# A nanobody against a PqqD family protein

The surface that this nanobody covers on its target, a PqqD family protein from Bacillota, is built from helices and adjoining loops. It mixes hydrophobic side chains with polar and acidic ones. Every structure and binding outcome described here comes from calculation, not measurement.

Target sequence: MTINRKDNIVCRKIHGSYFLIDISDNYSGDKCSLYEVNQTGMFIWNNIDGNKTIFDLSQLLKDAIIDDIDIEILHNDVSEFVSTLIQKNFLEV

Starting nanobody: QVQLVESGGGLVQAGGSLRLSCAASGFTVSDYTIAWYRQAPGKEREWVAAILGLTGSPKYADSVKGRFTISRDNAKNTVYLQMNSLKPEDTAVYYCYVKIGEKYWGQGTQVTVSA

The predicted pose of the binder on its target:
């Protein structure tokens, strides 16, 4: 099953850290909803384009970091990260 | 400039313990997957352990599971490999590794486990 980013989620670099930010109309003004991601999290986020499965993202990650780790191990890690993004309401399912 | 510097190797009897350190500079260790590899004489370099950049989850080769523990200290920008219950088969040069576009290796640290 493919996954896609919601249109109202933007990525910003603030003081050397990356944040995913919900810029929807319902912002109350008290606090901005921010989710900090590291460089690897940003790599995954940037590759979520509506055409990739979790397995596709896991293969891209494997190619980018280390060939020797079993793809199933990376798939579990990527699945956990994607589940967090779904829970934060940053992805369309 | 990305650099990795290993330390903590040495000579130890079988059943003993060592802790290896990988001091990183030029990048933040919590941003990327950091791995340990080892190379025994006459053998190809083999993966030992990694701390995954995406979630911080530790992963191990089957030959070291239950004996080795990878961890990191973000304040010191350093990754560790705690090696317990060492065997003569663990004798190797141990290398720290990261890929950030390009592949980066440390100089290696020798671990020798005597019977």
């Amino acid at each position: 099953m493919t996954i896609n980013r919601k249109d109202n989620i933007v990525c910003r670099k603030i003081h050397g850290s990356y944040f995913l930010i919900d810029i929807s109309d319902n912002y109350s003004g008290d606090k901005c909803s921010l989710y900090e991601v590291n460089q690897t999290g940003m790599f995954i986020w940037n590759n979520i384009d509506g055409n990739k499965t979790i397995f596709d993202l896991s293969q891209l990650l494997k190619d980018a970091i280390i060939d020797d780790i079993d793809i199933e191990i990376l798939h579990n890690d990527v699945s956990e990260f994607v589940s967090t993004l779904i829970q934060k309401n940053f992805l369309e399912v | 400039q990305v650099q990795l510097v290993e330390s903590g190797g040495g000579l130890v009897q079988a059943g003993g313990s060592l802790r290896l350190s990988c001091a990183a500079s030029g990048f933040t260790v919590s941003d990327y997957t950091i791995a340990w590899y080892r190379q025994a004489p006459g053998k190809e370099r083999e993966w030992v352990a990694a701390i995954l950049g995406l979630t911080g989850s530790p992963k191990y080769a089957d030959s070291v599971k239950g004996r080795f523990t990878i961890s990191r200290d973000n304040a010191k920008n350093t990754v560790y490999l705690q090696m317990n219950s060492l065997k003569p088969e663990d004798t190797a040069v141990y290398y720290c590794y990261v890929k950030i576009g390009e592949k980066y290796w440390g100089q290696g640290t020798q671990v020798t486990v005597s019977a």

Residues are numbered sequentially along each chain, not by an antibody scheme. At the outset, the binder's CDR1 loop lies against target residues Asn38 to Thr40, and CDR2 meets the helix bearing target Asp77. CDR3 and two framework residues cover the target's stretch from Asp63 to Ile69.

All mutations are in the binder. Each mutant is made from, and compared with, the parent sequence, meaning the best design so far.

## 1. D31H and T33L

In CDR1, Asp31 hydrogen-bonds to target Gln39 and Thr40, while Thr33 rests against target Ile65. With histidine and leucine in their places, computed binding goes down sharply. The mutant has no reliable modelled pose, so its contacts offer no explanation, and neither mutation can be singled out.

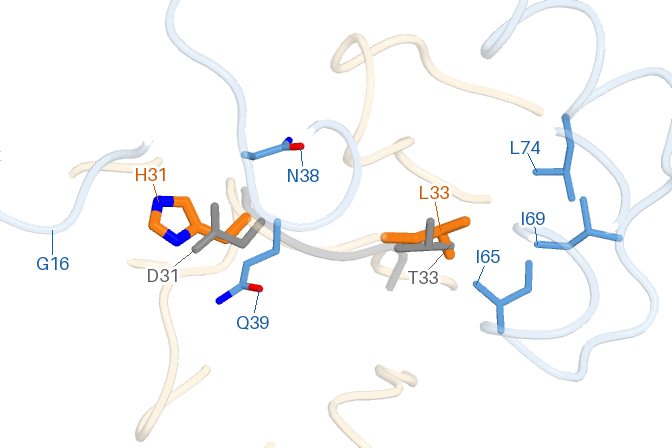
D31H and T33L, with old side chains in gray, new ones in orange, and target residues including Asn38, Gln39 and Ile65 in blue. Dashes in these pictures mark polar contacts in a single prediction; a bond that most other predictions lack is treated as absent in the text.

## 2. S57N

Ser57 in CDR2 only grazes target Asp77. The asparagine mutant is predicted to bind more tightly and becomes the parent sequence. Asn57 hydrogen-bonds to target Asp77 and Glu80, probably because its longer amide side chain reaches carboxylates that serine cannot. Nearby, binder Thr55 gains contact with Glu80, while binder Leu52 parts from target Leu74.

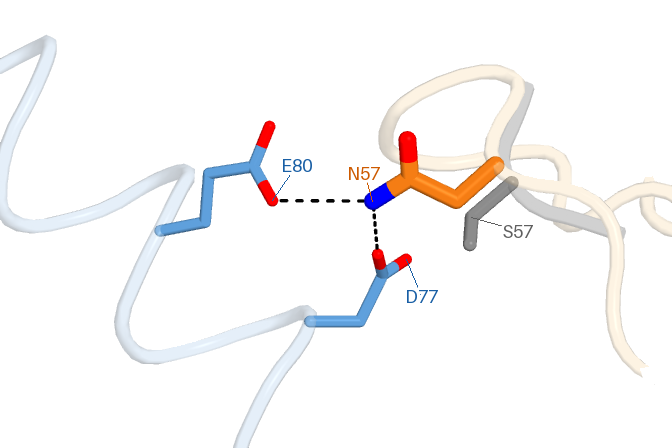
S57N beside target Asp77 and Glu80.

## 3. L54I

Leu54 in CDR2 sits in a largely hydrophobic pocket formed by target Thr40, Ile44, Asp77, Val78 and Phe81. Its isomer isoleucine is strongly disfavored by the calculation. Ile54 no longer touches Asp77 or Val78, and binder Asp31 loses its hydrogen bond to target Gln39. Since the two side chains are similarly hydrophobic, the likely problem is shape: isoleucine branches closer to the backbone.

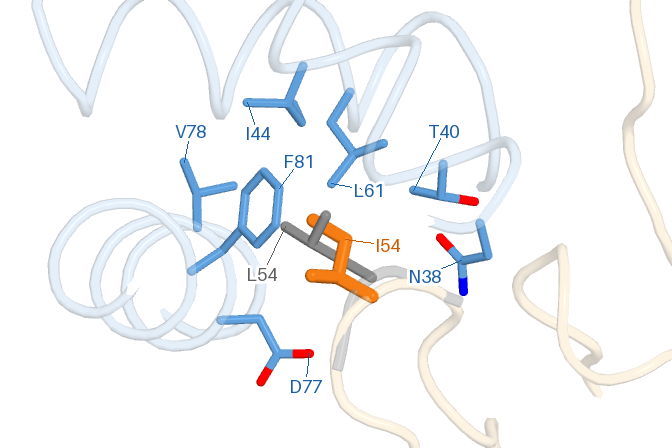
L54I among target Thr40, Ile44, Leu61, Asp77, Val78 and Phe81.

## 4. G53F

Gly53 in CDR2 hydrogen-bonds through its backbone to target Asn38. With phenylalanine here, the nanobody is expected to be a much weaker binder, and it cannot be placed on the target with confidence. A ring may not fit so near the target surface, or the loop may need glycine's backbone freedom.

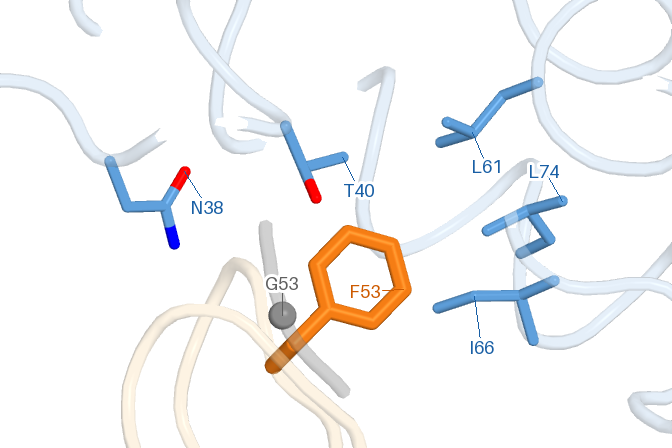
G53F with target residues including Asn38, Thr40 and Leu61.

## 5. A50S

Ala50, at the start of CDR2, makes glancing contact with target Ile69. Adding a hydroxyl group is expected to hurt. Ser50 brushes target Ile66 and Ile69 but forms no hydrogen bond to the target. The contacts change little, although a polar group may be costly beside these hydrophobic residues.

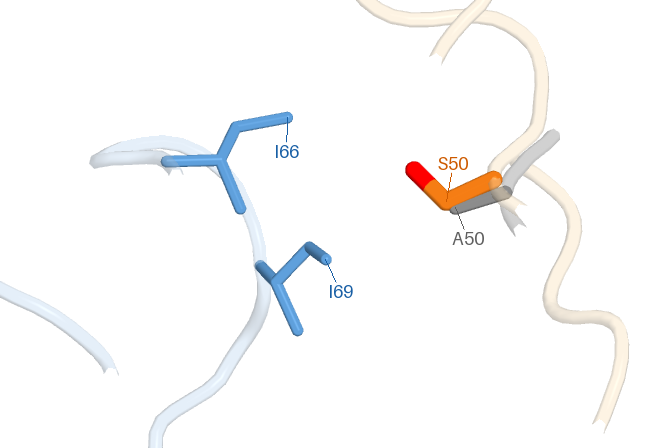
A50S next to target Ile66 and Ile69.

## 6. S30E and G53A

Ser30 in CDR1 and Gly53 in CDR2 both make backbone hydrogen bonds to target Asn38. The mutant carrying glutamate and alanine is predicted to bind far more weakly. Ala53 keeps its bond, but Glu30 hardly reaches Asn38, and binder Asp31 loses hydrogen bonds to the backbone of target Gln39 and Thr40. A new salt bridge from binder Lys99 to target Asp67 does not compensate. Either mutation could have unseated CDR1.

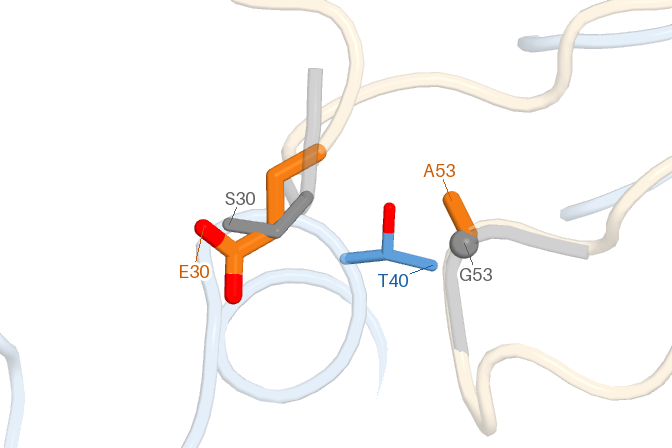
S30E and G53A, shown with target Thr40.

## 7. T33S

In the parent sequence, Thr33 lies against target Ile65 and Ile66. Serine removes a methyl group, and computed binding goes down. Ser33 touches both isoleucines, while binder Leu52 regains target Leu74 and binder Leu54 loses target Asp77. These shifts give no clear explanation, though serine may fill the space less completely.

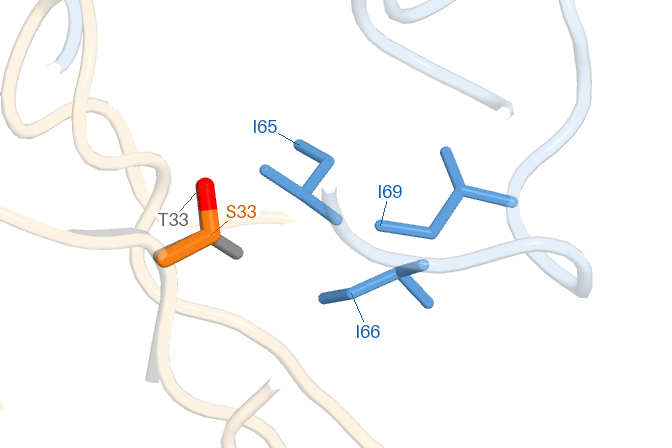
T33S facing target Ile65, Ile66 and Ile69.

## 8. L52I and K59R

Within CDR2, Leu52 leans on target Asp77 and Lys59 on target Ile73. Changing them to isoleucine and arginine is favored by the calculation, and both mutations join S57N in the parent sequence.

The new residues keep those contacts, and Arg59 adds a salt bridge to Asp77. Binder Leu54 also trades Asp77 for target Leu61. Charge pairing and a better-seated leucine could both contribute, but this mutant does not separate the two mutations.

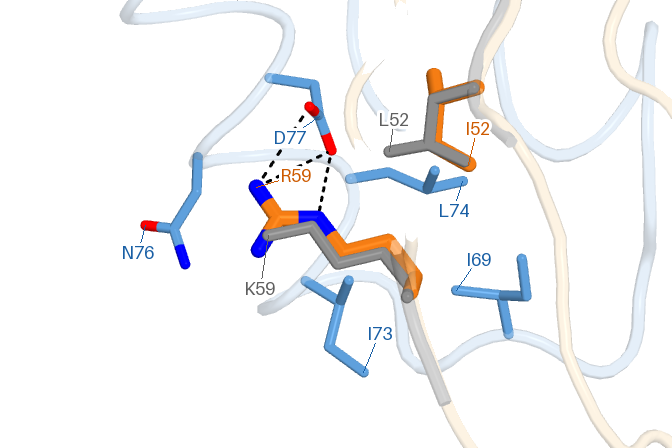
L52I and K59R with target Ile69, Ile73, Leu74, Asn76 and Asp77.

## 9. R59H

Arg59 lies along target Ile73 and pairs with target Asp77. The histidine mutant is expected to be a weaker binder. His59 touches both residues, but a hydrogen bond replaces the salt bridge, and binder Leu54 loses target Leu61. A shorter, mostly neutral side chain is probably a poorer partner for the carboxylate.

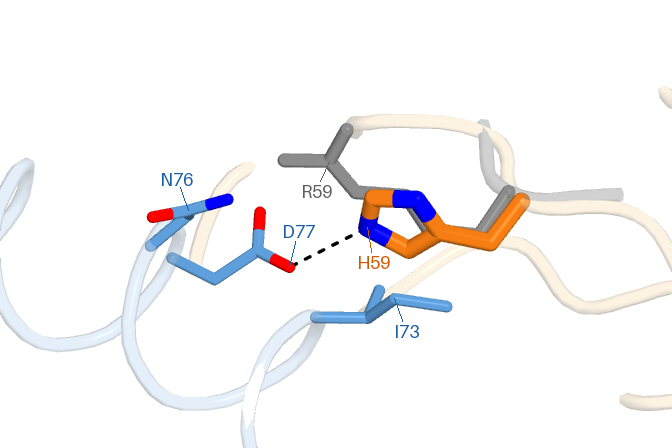
R59H near target Ile73, Asn76 and Asp77.

## 10. I52L

Ile52, which contacts target Asp77, reverts to leucine while binder Arg59 stays. This mutant is predicted to bind more weakly. Leu52 still touches Asp77, but the Arg59 salt bridge disappears, as does the contact between binder Leu54 and target Leu61. Isoleucine therefore contributes in its own right in this background, apparently by positioning its neighbors.

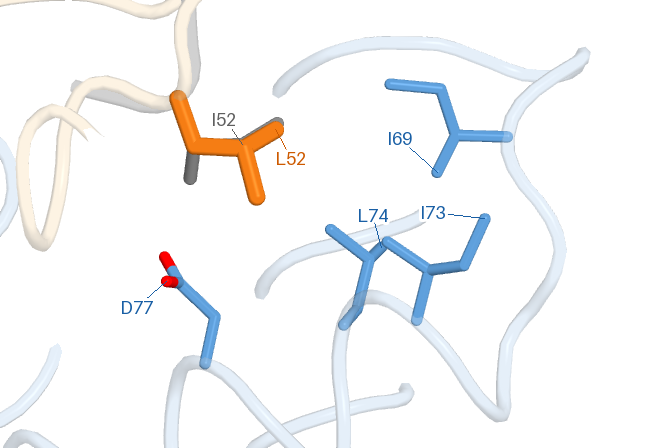
I52L with target Ile69, Ile73, Leu74 and Asp77.

## 11. T55K and Y97M

Thr55 in CDR2 hydrogen-bonds to target Asp77 and touches Glu80. Tyr97 in CDR3 bonds to the backbone of target Ile65 and rests on Ile66. With lysine and methionine, computed binding falls steeply. Lys55 keeps Glu80 but bonds to target Thr84 instead of Asp77, and Met97 merely skims Ile65. Losing either original hydrogen bond could account for the decline.

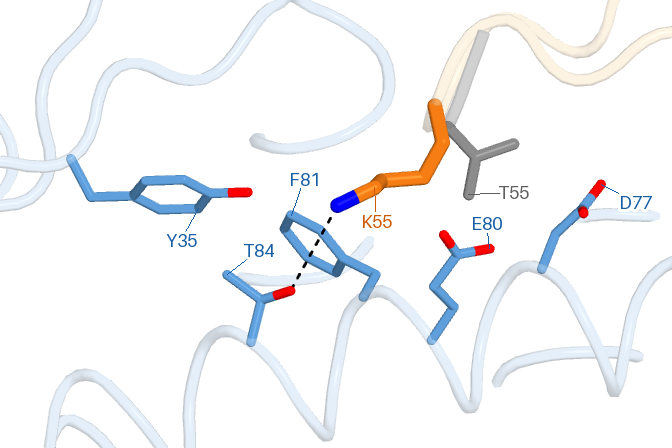
T55K with target residues including Asp77, Glu80, Phe81 and Thr84.

## 12. I52Y and T55S

Ile52 and Thr55 both touch target Asp77, and the threonine also hydrogen-bonds to it and contacts target Glu80. The calculation heavily disfavors tyrosine and serine here. Tyr52 reaches target Ile69, Ile73 and Leu74, while Ser55 keeps the hydrogen bond but loses Glu80. Binder Trp47 gives up Ile69, and binder Asn57 its bond to Asp77. The ring may be displacing its neighbors, although serine could share the blame.

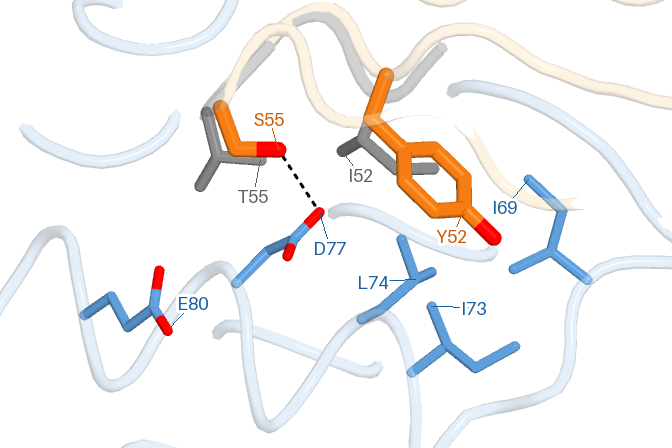
I52Y and T55S alongside target Ile69, Ile73, Leu74, Asp77 and Glu80.

## 13. T33F and N57F

Thr33 contacts target Ile65, and Asn57 hydrogen-bonds to target Asp77 and Glu80. Phenylalanine at both positions is expected to hurt greatly, and no dependable pose emerges. Crowding at binder position 33 and loss of the hydrogen-bond donor at 57 are both plausible causes.

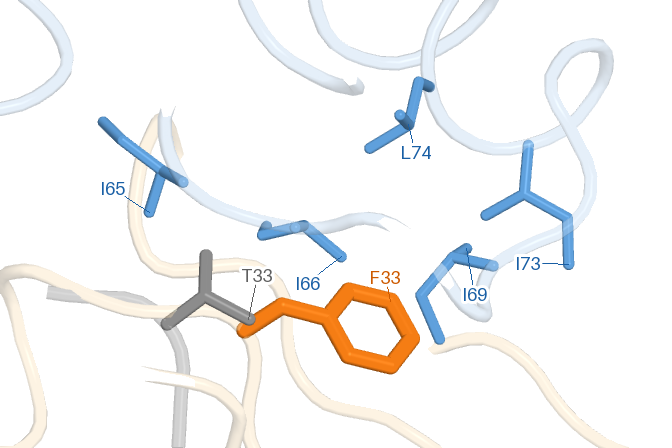
T33F among target Ile65, Ile66, Ile69, Ile73 and Leu74.

## 14. L54F

Leu54 now nestles among target Thr40, Ile44, Leu61, Val78 and Phe81. The phenylalanine mutant is predicted to bind much more weakly, and its position on the target is uncertain. Together with L54I, this suggests that the pocket selects for size and shape as well as hydrophobicity.

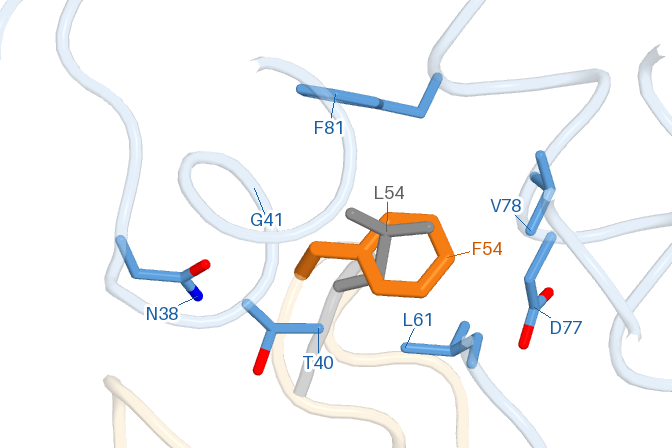
L54F with target residues including Thr40, Leu61, Val78 and Phe81.

## 15. T55H and K99M

Thr55 hydrogen-bonds to target Asp77, while Lys99 in CDR3 bonds to the backbone of target Asp63 and lies across Ala64 and Ile65. On changing them to histidine and methionine, computed binding goes down by a wide margin. His55 touches target Glu80 and Phe81, and Met99 preserves the lysine's packing, but both hydrogen bonds are gone. Their loss probably matters, though the share of each is unknown.

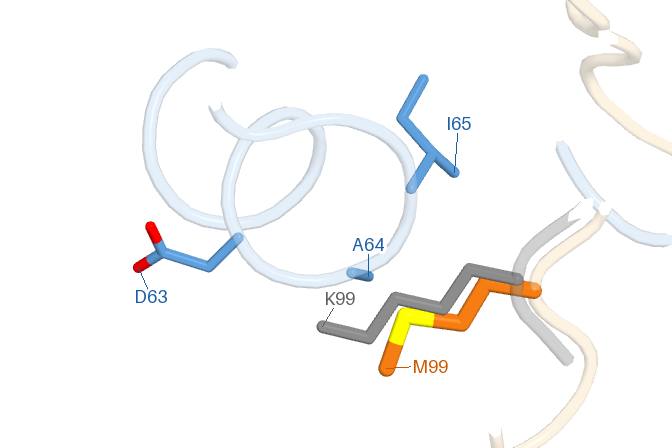
K99M beside target Asp63, Ala64 and Ile65.

## 16. G53L and L54I

Gly53 bonds through its backbone to target Asn38, and Leu54 fills the hydrophobic pocket. With leucine and isoleucine, the mutant is expected to be a far weaker binder. The Asn38 bond and pocket contacts persist, and both new residues reach target Asp77. Farther away, amid other shifts, hydrogen bonds break between binder Asp31 and target Thr40 and between binder Tyr37 and target Asp68. The local gains may come at the cost of the overall fit.

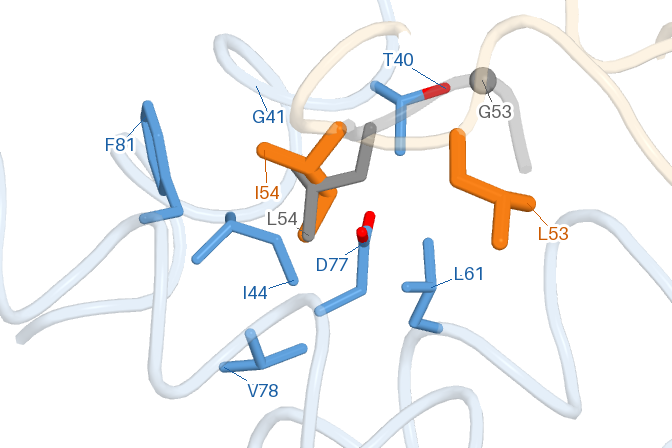
G53L and L54I with target residues including Thr40, Ile44, Leu61, Asp77 and Phe81.

## 17. Y32D and R59Y

Tyr32 in CDR1 rests on target Gln39, and Arg59 engages target Ile73 and Asp77. Substituting aspartate and tyrosine is strongly disfavored by the calculation. Asp32 finds no lasting contact, Tyr59 offers Asp77 a hydrogen bond in place of the salt bridge, and binder Tyr97 loses its bond to target Ile65. Both mutations make the binder more negative, which may suit this acidic surface poorly.

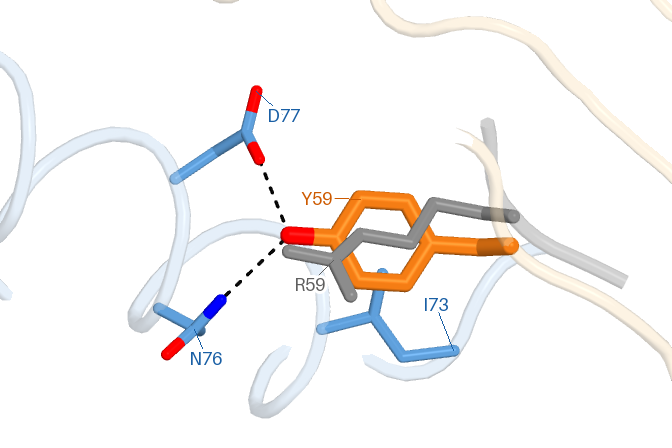
R59Y near target Ile73, Asn76 and Asp77.

## 18. L54K and N57S

Leu54 occupies the pocket, and Asn57 bridges target Asp77 and Glu80. The lysine and serine mutant is predicted to bind far more weakly, with no trustworthy pose from which to read contacts. Burying a charge would probably be costly, and serine also undoes the earlier favorable mutation, so the two effects cannot be separated.

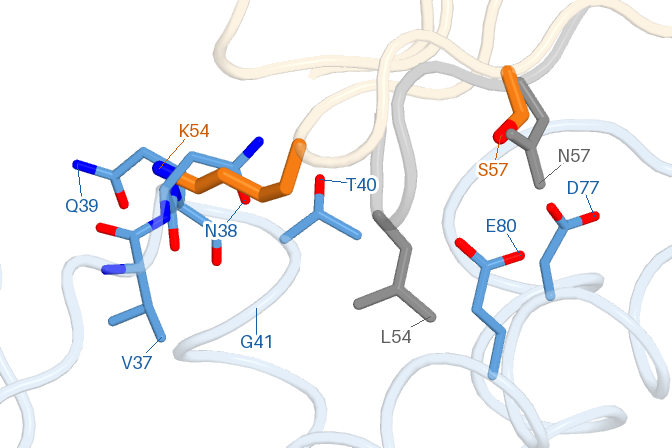
L54K and N57S laid onto the parent's pose, with target residues including Asn38, Thr40, Asp77 and Glu80.

## What the target asks of a binder

The best design overall is mutant 8, carrying L52I, S57N and K59R. It is predicted to bind far more tightly than the starting nanobody, and its interface is modelled with confidence.

Final sequence: QVQLVESGGGLVQAGGSLRLSCAASGFTVSDYTIAWYRQAPGKEREWVAAIIGLTGNPRYADSVKGRFTISRDNAKNTVYLQMNSLKPEDTAVYYCYVKIGEKYWGQGTQVTVSA

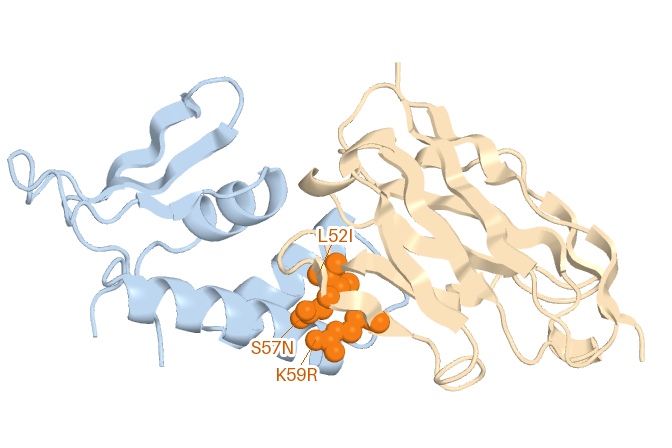
The whole final complex, with the target in pale blue, the binder in pale orange, and the side chains changed by L52I, S57N and K59R as orange spheres.

The predictions favor an interface centered on CDR2. Binder position 54 calls for leucine, in the pocket lined by target Thr40, Ile44, Leu61, Val78 and Phe81. Target Asp77 and Glu80 are best met by hydrogen-bond donors and a well-placed positive charge, supplied by binder Thr55, Asn57 and Arg59. Isoleucine at binder position 52 appears to support this arrangement.

Around that center, the predictions favor keeping binder Gly53, Ala50 and Thr33. Binder Asp31, Tyr97 and Lys99 hydrogen-bond to the target's backbone and also seem worth retaining, though they are changed only in double mutants. Framework Tyr37 and Trp47 cover the target's Ile66 loop and remain untested.

The calculations argue against bulk at binder position 53, a differently shaped side chain at 54, a hydroxyl at 50 and loss of the charge at 59. They also disfavor mutants that gain local contacts while breaking hydrogen bonds elsewhere in the interface.